Researcher: How can a nanobody cover greasy side chains on a protein's strands and loops without stranding the acidic groups among them? That is the problem posed by this site on a TusA family sulfurtransferase from Maribrevibacterium harenarium.

Target: MVMLQTELEYDLLVDAREDRCPMPLLKAKLALAKCQPGQIICLMATDEGSLQDVPRYLDMVSHRLLEQAMVEDCCYFLIEKGVA

Starting nanobody: QVQLVESGGGLVQAGGSLRLSCAASGFTYSVASEGWYRQAPGKEREFVAAINVRGGHTYYADSVKGRFTISRDNAKNTVYLQMNSLKPEDTAVYYCAVREISIEGEPEFTDYWGQGTQVTVSS

The two are predicted to dock like this:
Amino acid sequence: MVMLQTELEYDLLVDAREDRCPMPLLKAKLALAKCQPGQIICLMATDEGSLQDVPRYLDMVSHRLLEQAMVEDCCYFLIEKGVA
Amino acid sequence: QVQLVESGGGLVQAGGSLRLSCAASGFTYSVASEGWYRQAPGKEREFVAAINVRGGHTYYADSVKGRFTISRDNAKNTVYLQMNSLKPEDTAVYYCAVREISIEGEPEFTDYWGQGTQVTVSS
Repeated sequence: MVMLQTELEYDLLVDAREDRCPMPLLKAKLALAKCQPGQIICLMATDEGSLQDVPRYLDMVSHRLLEQAMVEDCCYFLIEKGVA
Repeated sequence: QVQLVESGGGLVQAGGSLRLSCAASGFTYSVASEGWYRQAPGKEREFVAAINVRGGHTYYADSVKGRFTISRDNAKNTVYLQMNSLKPEDTAVYYCAVREISIEGEPEFTDYWGQGTQVTVSS
């Protein structure tokens, strides 16, 4: 997804590039718990399991996946904290 | 130097089709995604569709799902928006947008926008 916001900045970096499943998703959940609605985390992950698990989780919750892309061997996710 | 060149807009009757193109060049870092936004007079710019450069995943606004298709020609560095079953509410200026990203260390994002191409759908 691309929600191109020219002033887009993330509020919290979740660098999980050296983690394996389930740690990237768990770290993202913990980071989102600390966020207020509308705040954005940037999750970086390389683990193949996480590439499927993160979008699957976001389909089940009120948070919004603003952007997901693979760059080199890394995937990043920009996730906006929802109201619930 | 980054350049985005949009084309393909115009006037079409409701139910018709148009294909927009956006040719992109001049990036220093990786391009993560490319997409289309639109803005009707007096309204805020809204997301239409996007495609990830690597992997080809596509994303659509609910209002255009099933009618619009985004695609990319990697050899030409060109993204396309095929717009079918057009409605008067699709009338807007359509902007090509590109997200460039560096992921060495903390992510650094840069967004580029085209100048826009007018799409007018008459009833």

Modeller: Every structure and outcome here is a model's prediction, untested by experiment. Numbering runs sequentially along each chain, without an antibody scheme. Mutations are always in the binder, and each design is compared with the reference, the best so far.

Researcher: What does G105D do in CDR3?

Modeller: It comes out behind in the prediction. The glycine's backbone hydrogen-bonds to target R17, whereas the aspartate design has no reliable placement. The loop may need glycine's flexibility. The start remains the reference.

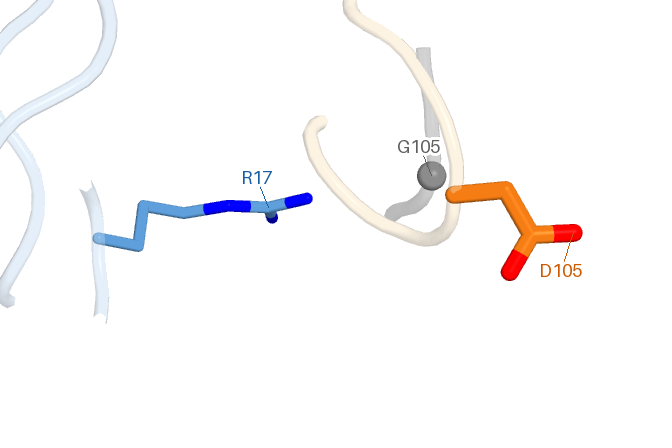
G105D near target R17, with the old side chain gray, the new one orange and target residues blue. Each close-up shows one of several predicted models, with close polar atoms joined by dashes; the discussion ignores those that don't recur across predictions.

Researcher: What about R99K, I101V and E106P, all in CDR3?

Modeller: The modelled interaction gets much stronger, making this the reference. K99 still lies against target L4 and E67, but trades arginine's salt bridge to E67 for a hydrogen bond to the target's Q5 backbone. V101 keeps the contacts with target V71 and Y76. P106 only grazes target Y10 and L13, where glutamate leaned on L13. Proline may stiffen the loop, but no mutation can be credited individually.

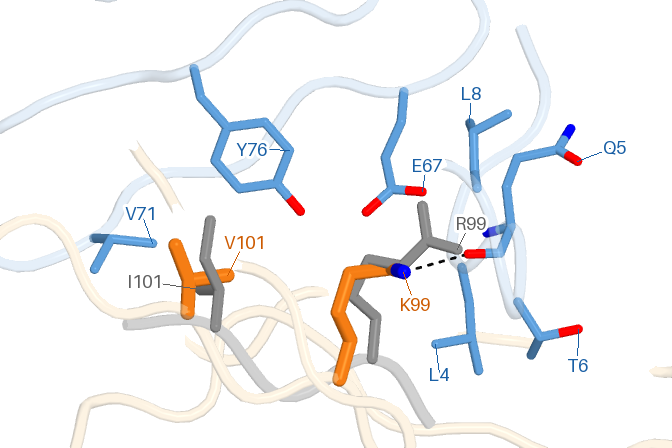
R99K and I101V with target L4, Q5, E67, V71 and Y76.

Researcher: And E108R, reversing a CDR3 charge?

Modeller: That falls far behind in the prediction. The glutamate has no lasting contact, and arginine gains a salt bridge to target E7. But the binder shifts, losing A32's contact with target Y76 and framework Y37's hydrogen bond to the target's L4 backbone. The new charge pair apparently cannot compensate.

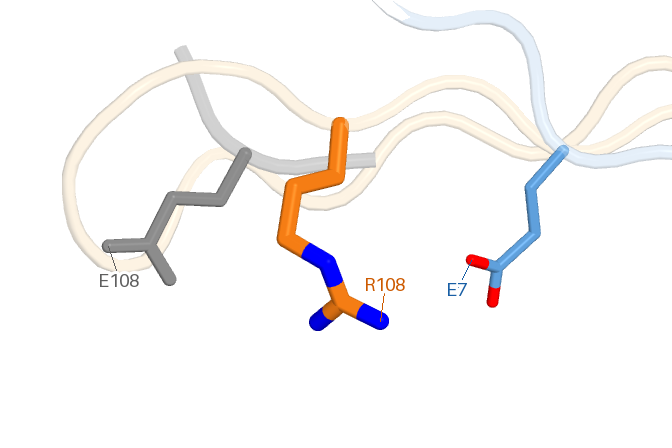
E108R beside target E7.

Researcher: Suppose A32Y in CDR1 joins V101I and D111L in CDR3?

Modeller: The modelled interaction gets much weaker. In the reference, A32 touches target Y76, V101 touches V71 and Y76, and D111 rests on target T6 while hydrogen-bonding to the E7 backbone. The variant cannot be placed confidently, and any of the three could be responsible.

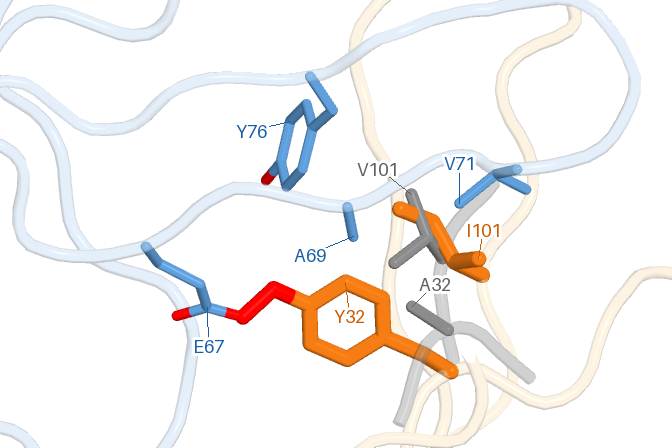
A32Y and V101I with target E67, A69, V71 and Y76.

Researcher: What happens with A32Y alone?

Modeller: It comes out far behind in the prediction. No dependable binding arrangement emerges. Alanine fits against target Y76, and this arrangement may lack room for an aromatic ring.

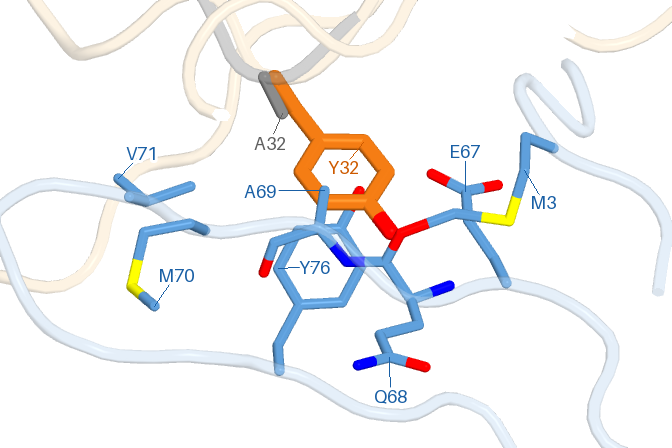
A32Y laid onto the reference pose, near target E67, A69 and Y76.

Researcher: And D111L alone?

Modeller: The modelled interaction weakens sharply. Aspartate's contacts with target T6 and E7 give way to a backbone-to-backbone hydrogen bond with target Q5. The binder moves: K99 gains a salt bridge to target E67, but Y37 and A50 lose their hold on target L4. The aspartate may help fix the reference's alignment.

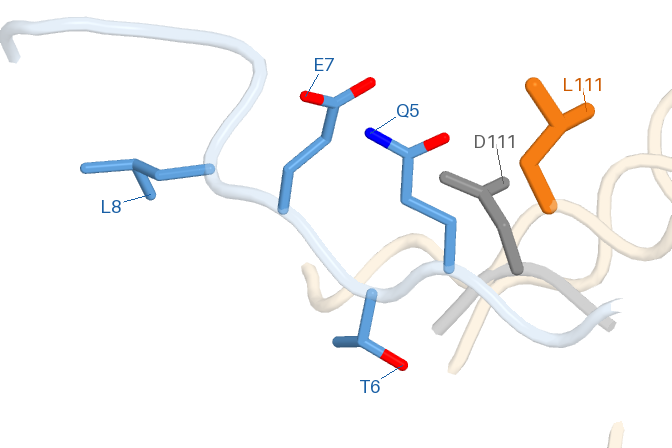
D111L with target Q5, T6, E7 and L8.

Researcher: How do S30L and G35W in CDR1 fare with G105W in CDR3?

Modeller: They come out far behind in the prediction, with no convincing placement. S30 hydrogen-bonds to target E72, which a leucine side chain cannot do. G35 and G105 only brush target L4 and R17, respectively, but that need not mean there is space for tryptophans.

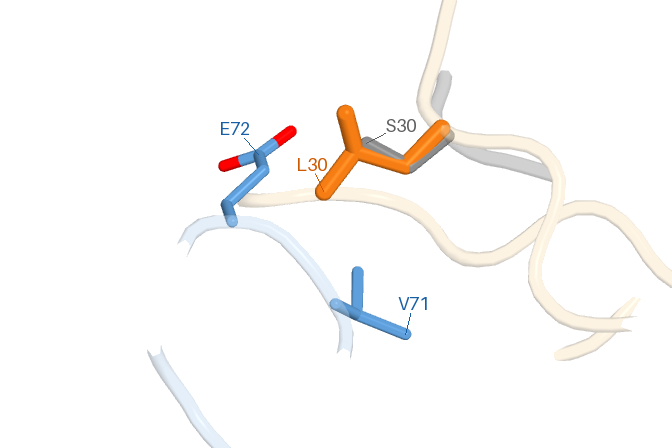
S30L laid onto the reference pose, beside target V71 and E72.

Researcher: What about K99R, V101I and P106G in CDR3?

Modeller: The modelled interaction becomes far weaker. With the arrangement now uncertain, neither K99's bond to target Q5 nor V101's contacts with target V71 and Y76 can be counted on. Glycine might loosen the loop where proline skims target L13, but its effect is not isolated.

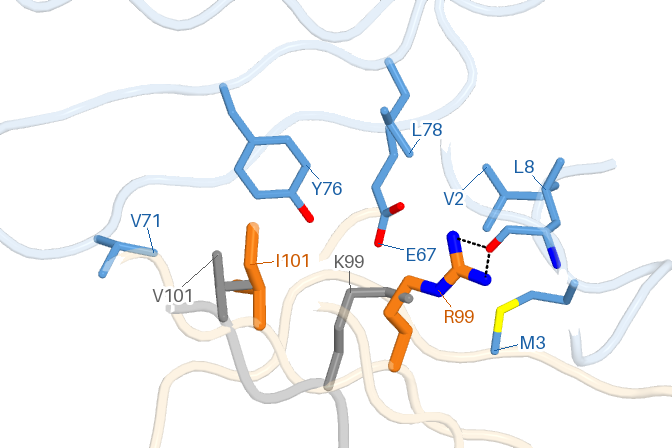
K99R and V101I with target E67, V71, Y76 and L78.

Researcher: Take three leucines: A32L in CDR1, with R54L and Y59L in CDR2.

Modeller: That design lands far behind in the prediction. The original residues lie against target Y76, M70 and M3, respectively, while the leucine version finds no settled position. Greasy partners alone apparently do not ensure a fit.

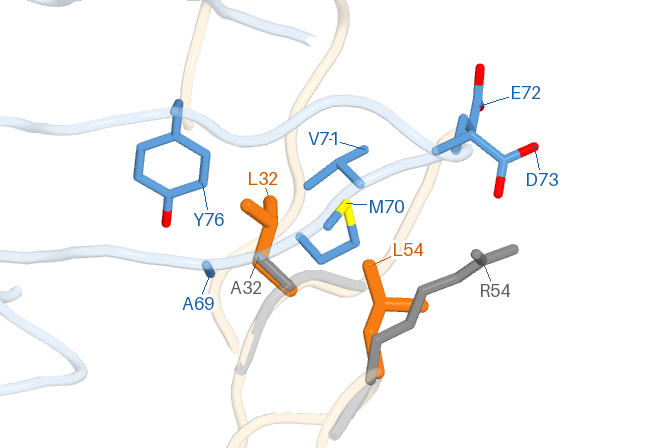
A32L and R54L laid onto the reference pose, near target M70, E72 and Y76.

Researcher: What does V101I do by itself?

Modeller: It makes the modelled interaction much weaker. Valine sits against target V71 and Y76, and one extra carbon leaves no trustworthy placement. Isoleucine reaches those same residues in the starting design, so the contacts do not explain this; the surrounding loop probably matters.

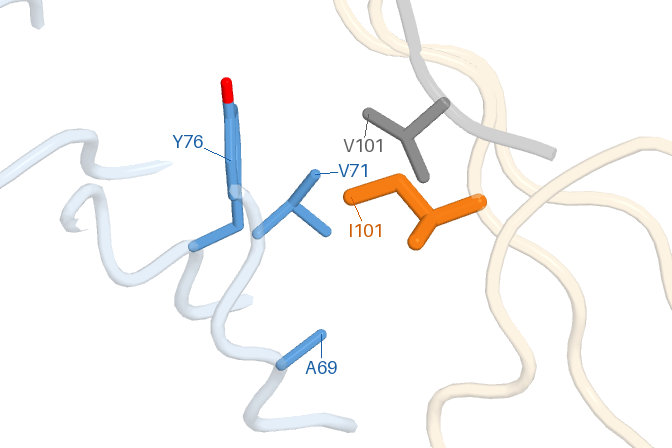
V101I with target A69, V71 and Y76.

Researcher: And N52Y in CDR2?

Modeller: It comes out behind in the prediction. Asparagine touches target A69 and hydrogen-bonds to the Q68 backbone. Tyrosine spreads over target M3, E67 and A69, but that bond disappears, as does binder A32's contact with target Y76. Broader coverage seems not to repay those losses.

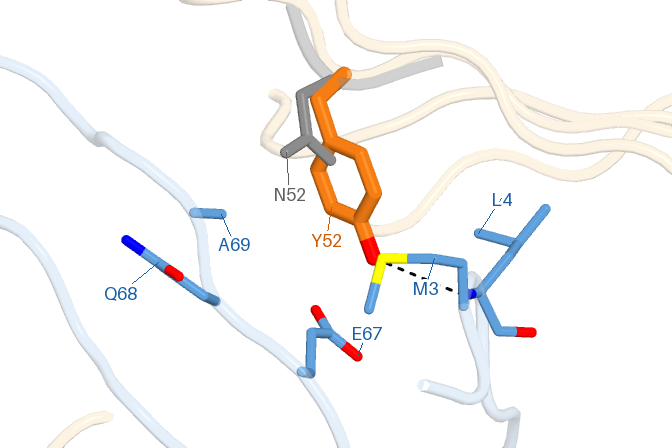
N52Y with target M3, E67, Q68 and A69.

Researcher: What about A50P, also in CDR2?

Modeller: The modelled interaction gets far weaker. Alanine rests against target L4, while the proline design has no clear docking position. Proline removes a backbone hydrogen-bond donor and may distort the binder's strand.

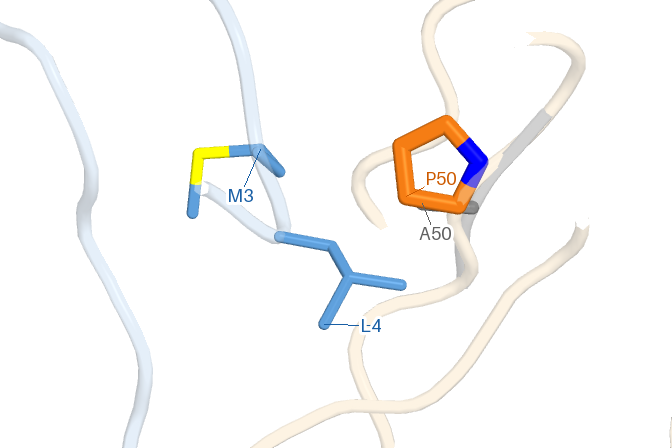
A50P laid onto the reference pose, beside target M3 and L4.

Researcher: Suppose A32Y, E108R and D111L go in together?

Modeller: The design comes out ahead in the prediction and becomes the reference, although each mutation alone falls far behind. The binder repositions. Y32 leaves alanine's partner, target Y76, to lie against target E67 and A69 and hydrogen-bond to E67, which also forms a salt bridge with binder K99. L111 replaces aspartate's contacts with a backbone pairing to target T6. R108 only grazes target E7, and Y37 and A50 release target L4. Together, the mutations seem to support an arrangement that none sustains alone.

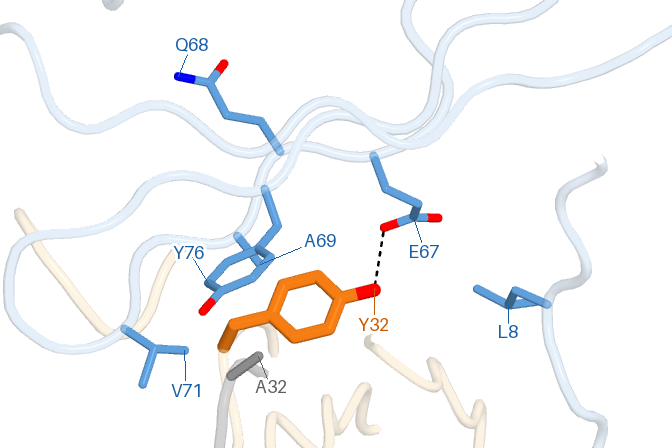
A32Y with target E67, Q68, A69 and Y76.

Researcher: What does V101I do on this reference?

Modeller: The modelled interaction gets stronger, so this design becomes the reference. Valine now hardly reaches target A69 and V71, whereas isoleucine nestles against A69 and Y76. Binder L4 and Y112 also gain contact with target V2, though S30 and T110 lose contacts. The shift appears to have opened room for the extra carbon.

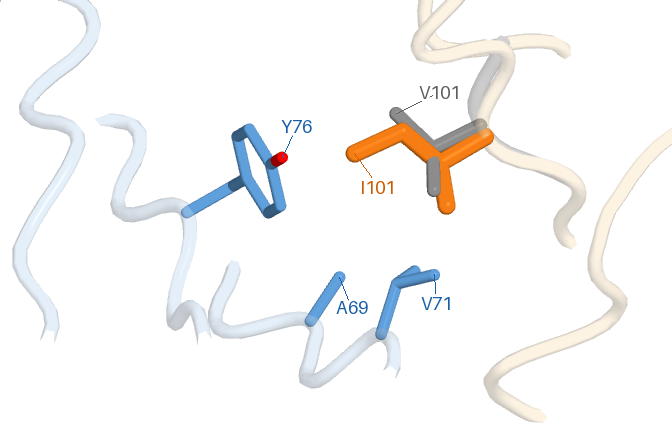
V101I among target A69, V71 and Y76.

Researcher: How about Y32D, R54K and L111M, one in each CDR?

Modeller: They come out far behind in the prediction. D32 keeps target A69 and hydrogen-bonds to the M70 backbone, but loses E67. K54 exchanges arginine's contacts with target M70 and E72 for a salt bridge to target D73. M111 preserves leucine's contacts with target T6 and L8. Binder I101 also loses target Y76. Replacing tyrosine with an acid near E67 is a plausible cause, though not an isolated one.

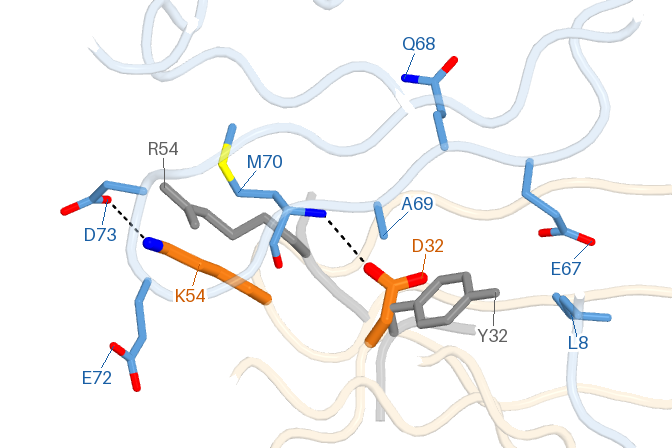
Y32D and R54K with target E67, A69, M70, E72 and D73.

Researcher: And Y112F in CDR3?

Modeller: It comes out about level in the prediction, so the reference stands. Phenylalanine keeps target Q5 but loses target V2, while binder R54 gains a salt bridge to target D73. The hydroxyl seems dispensable.

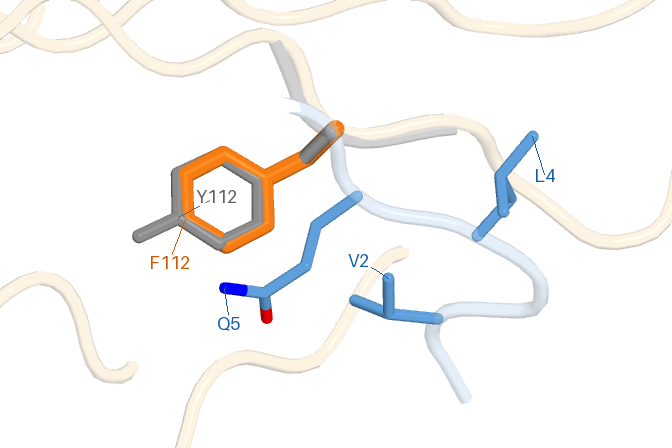
Y112F with target V2, L4 and Q5.

Researcher: What about K99L, P107S and F109L in CDR3?

Modeller: The modelled interaction gets much weaker, and no credible placement remains. Leucine cannot reproduce K99's salt bridge to target E67. P107 covers target L13, C42, M44 and Y76, while F109 covers target L8, Y10, C42, Y76 and L78. Smaller replacements probably leave this patch poorly filled, though their separate costs are unknown.

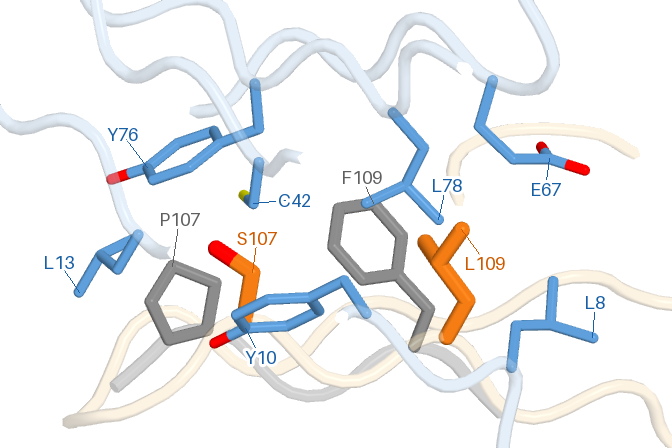
F109L and P107S laid onto the reference pose, near target Y10, L13, C42, Y76 and L78.

Researcher: Which design is best overall?

Modeller: The one carrying A32Y, R99K, E106P, E108R and D111L, with I101 restored. It comes out far ahead of the start in the prediction, with a confidently modelled interface.

Final nanobody: QVQLVESGGGLVQAGGSLRLSCAASGFTYSVYSEGWYRQAPGKEREFVAAINVRGGHTYYADSVKGRFTISRDNAKNTVYLQMNSLKPEDTAVYYCAVKEISIEGPPRFTLYWGQGTQVTVSS

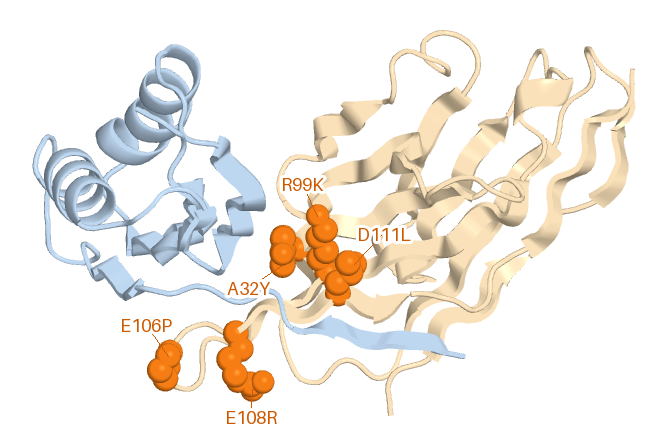
The final complex, with the target pale blue, the binder pale orange and side chains differing from the start as orange spheres.

Researcher: So what does this target want from a binder?

Modeller: The predictions favor backbone pairing along its N-terminal stretch: binder W113 with target M3 and L4, L111 with T6, F109 with L8, and P107 with Y10. They also favor nonpolar cover, with the rings of P107 and F109 over the patch around target C42, and I101 and I103 against target Y76. Target E67 suits a hydrogen-bonding aromatic at binder position 32 and a positive charge at 99, while binder R54 holds target M70 and the E72 backbone. Position 112 accepts either tyrosine or phenylalanine.

They argue against proline at 50, tyrosine at 52 and aspartate at 105, at least in the earlier arrangements, and against combinations that strip away E67's partners. Avoid assuming that an added salt bridge is a gain, or that a mutation behaves the same everywhere: Y32, R108 and L111 are favored as a set, and the best size at 101 depends on how the binder sits.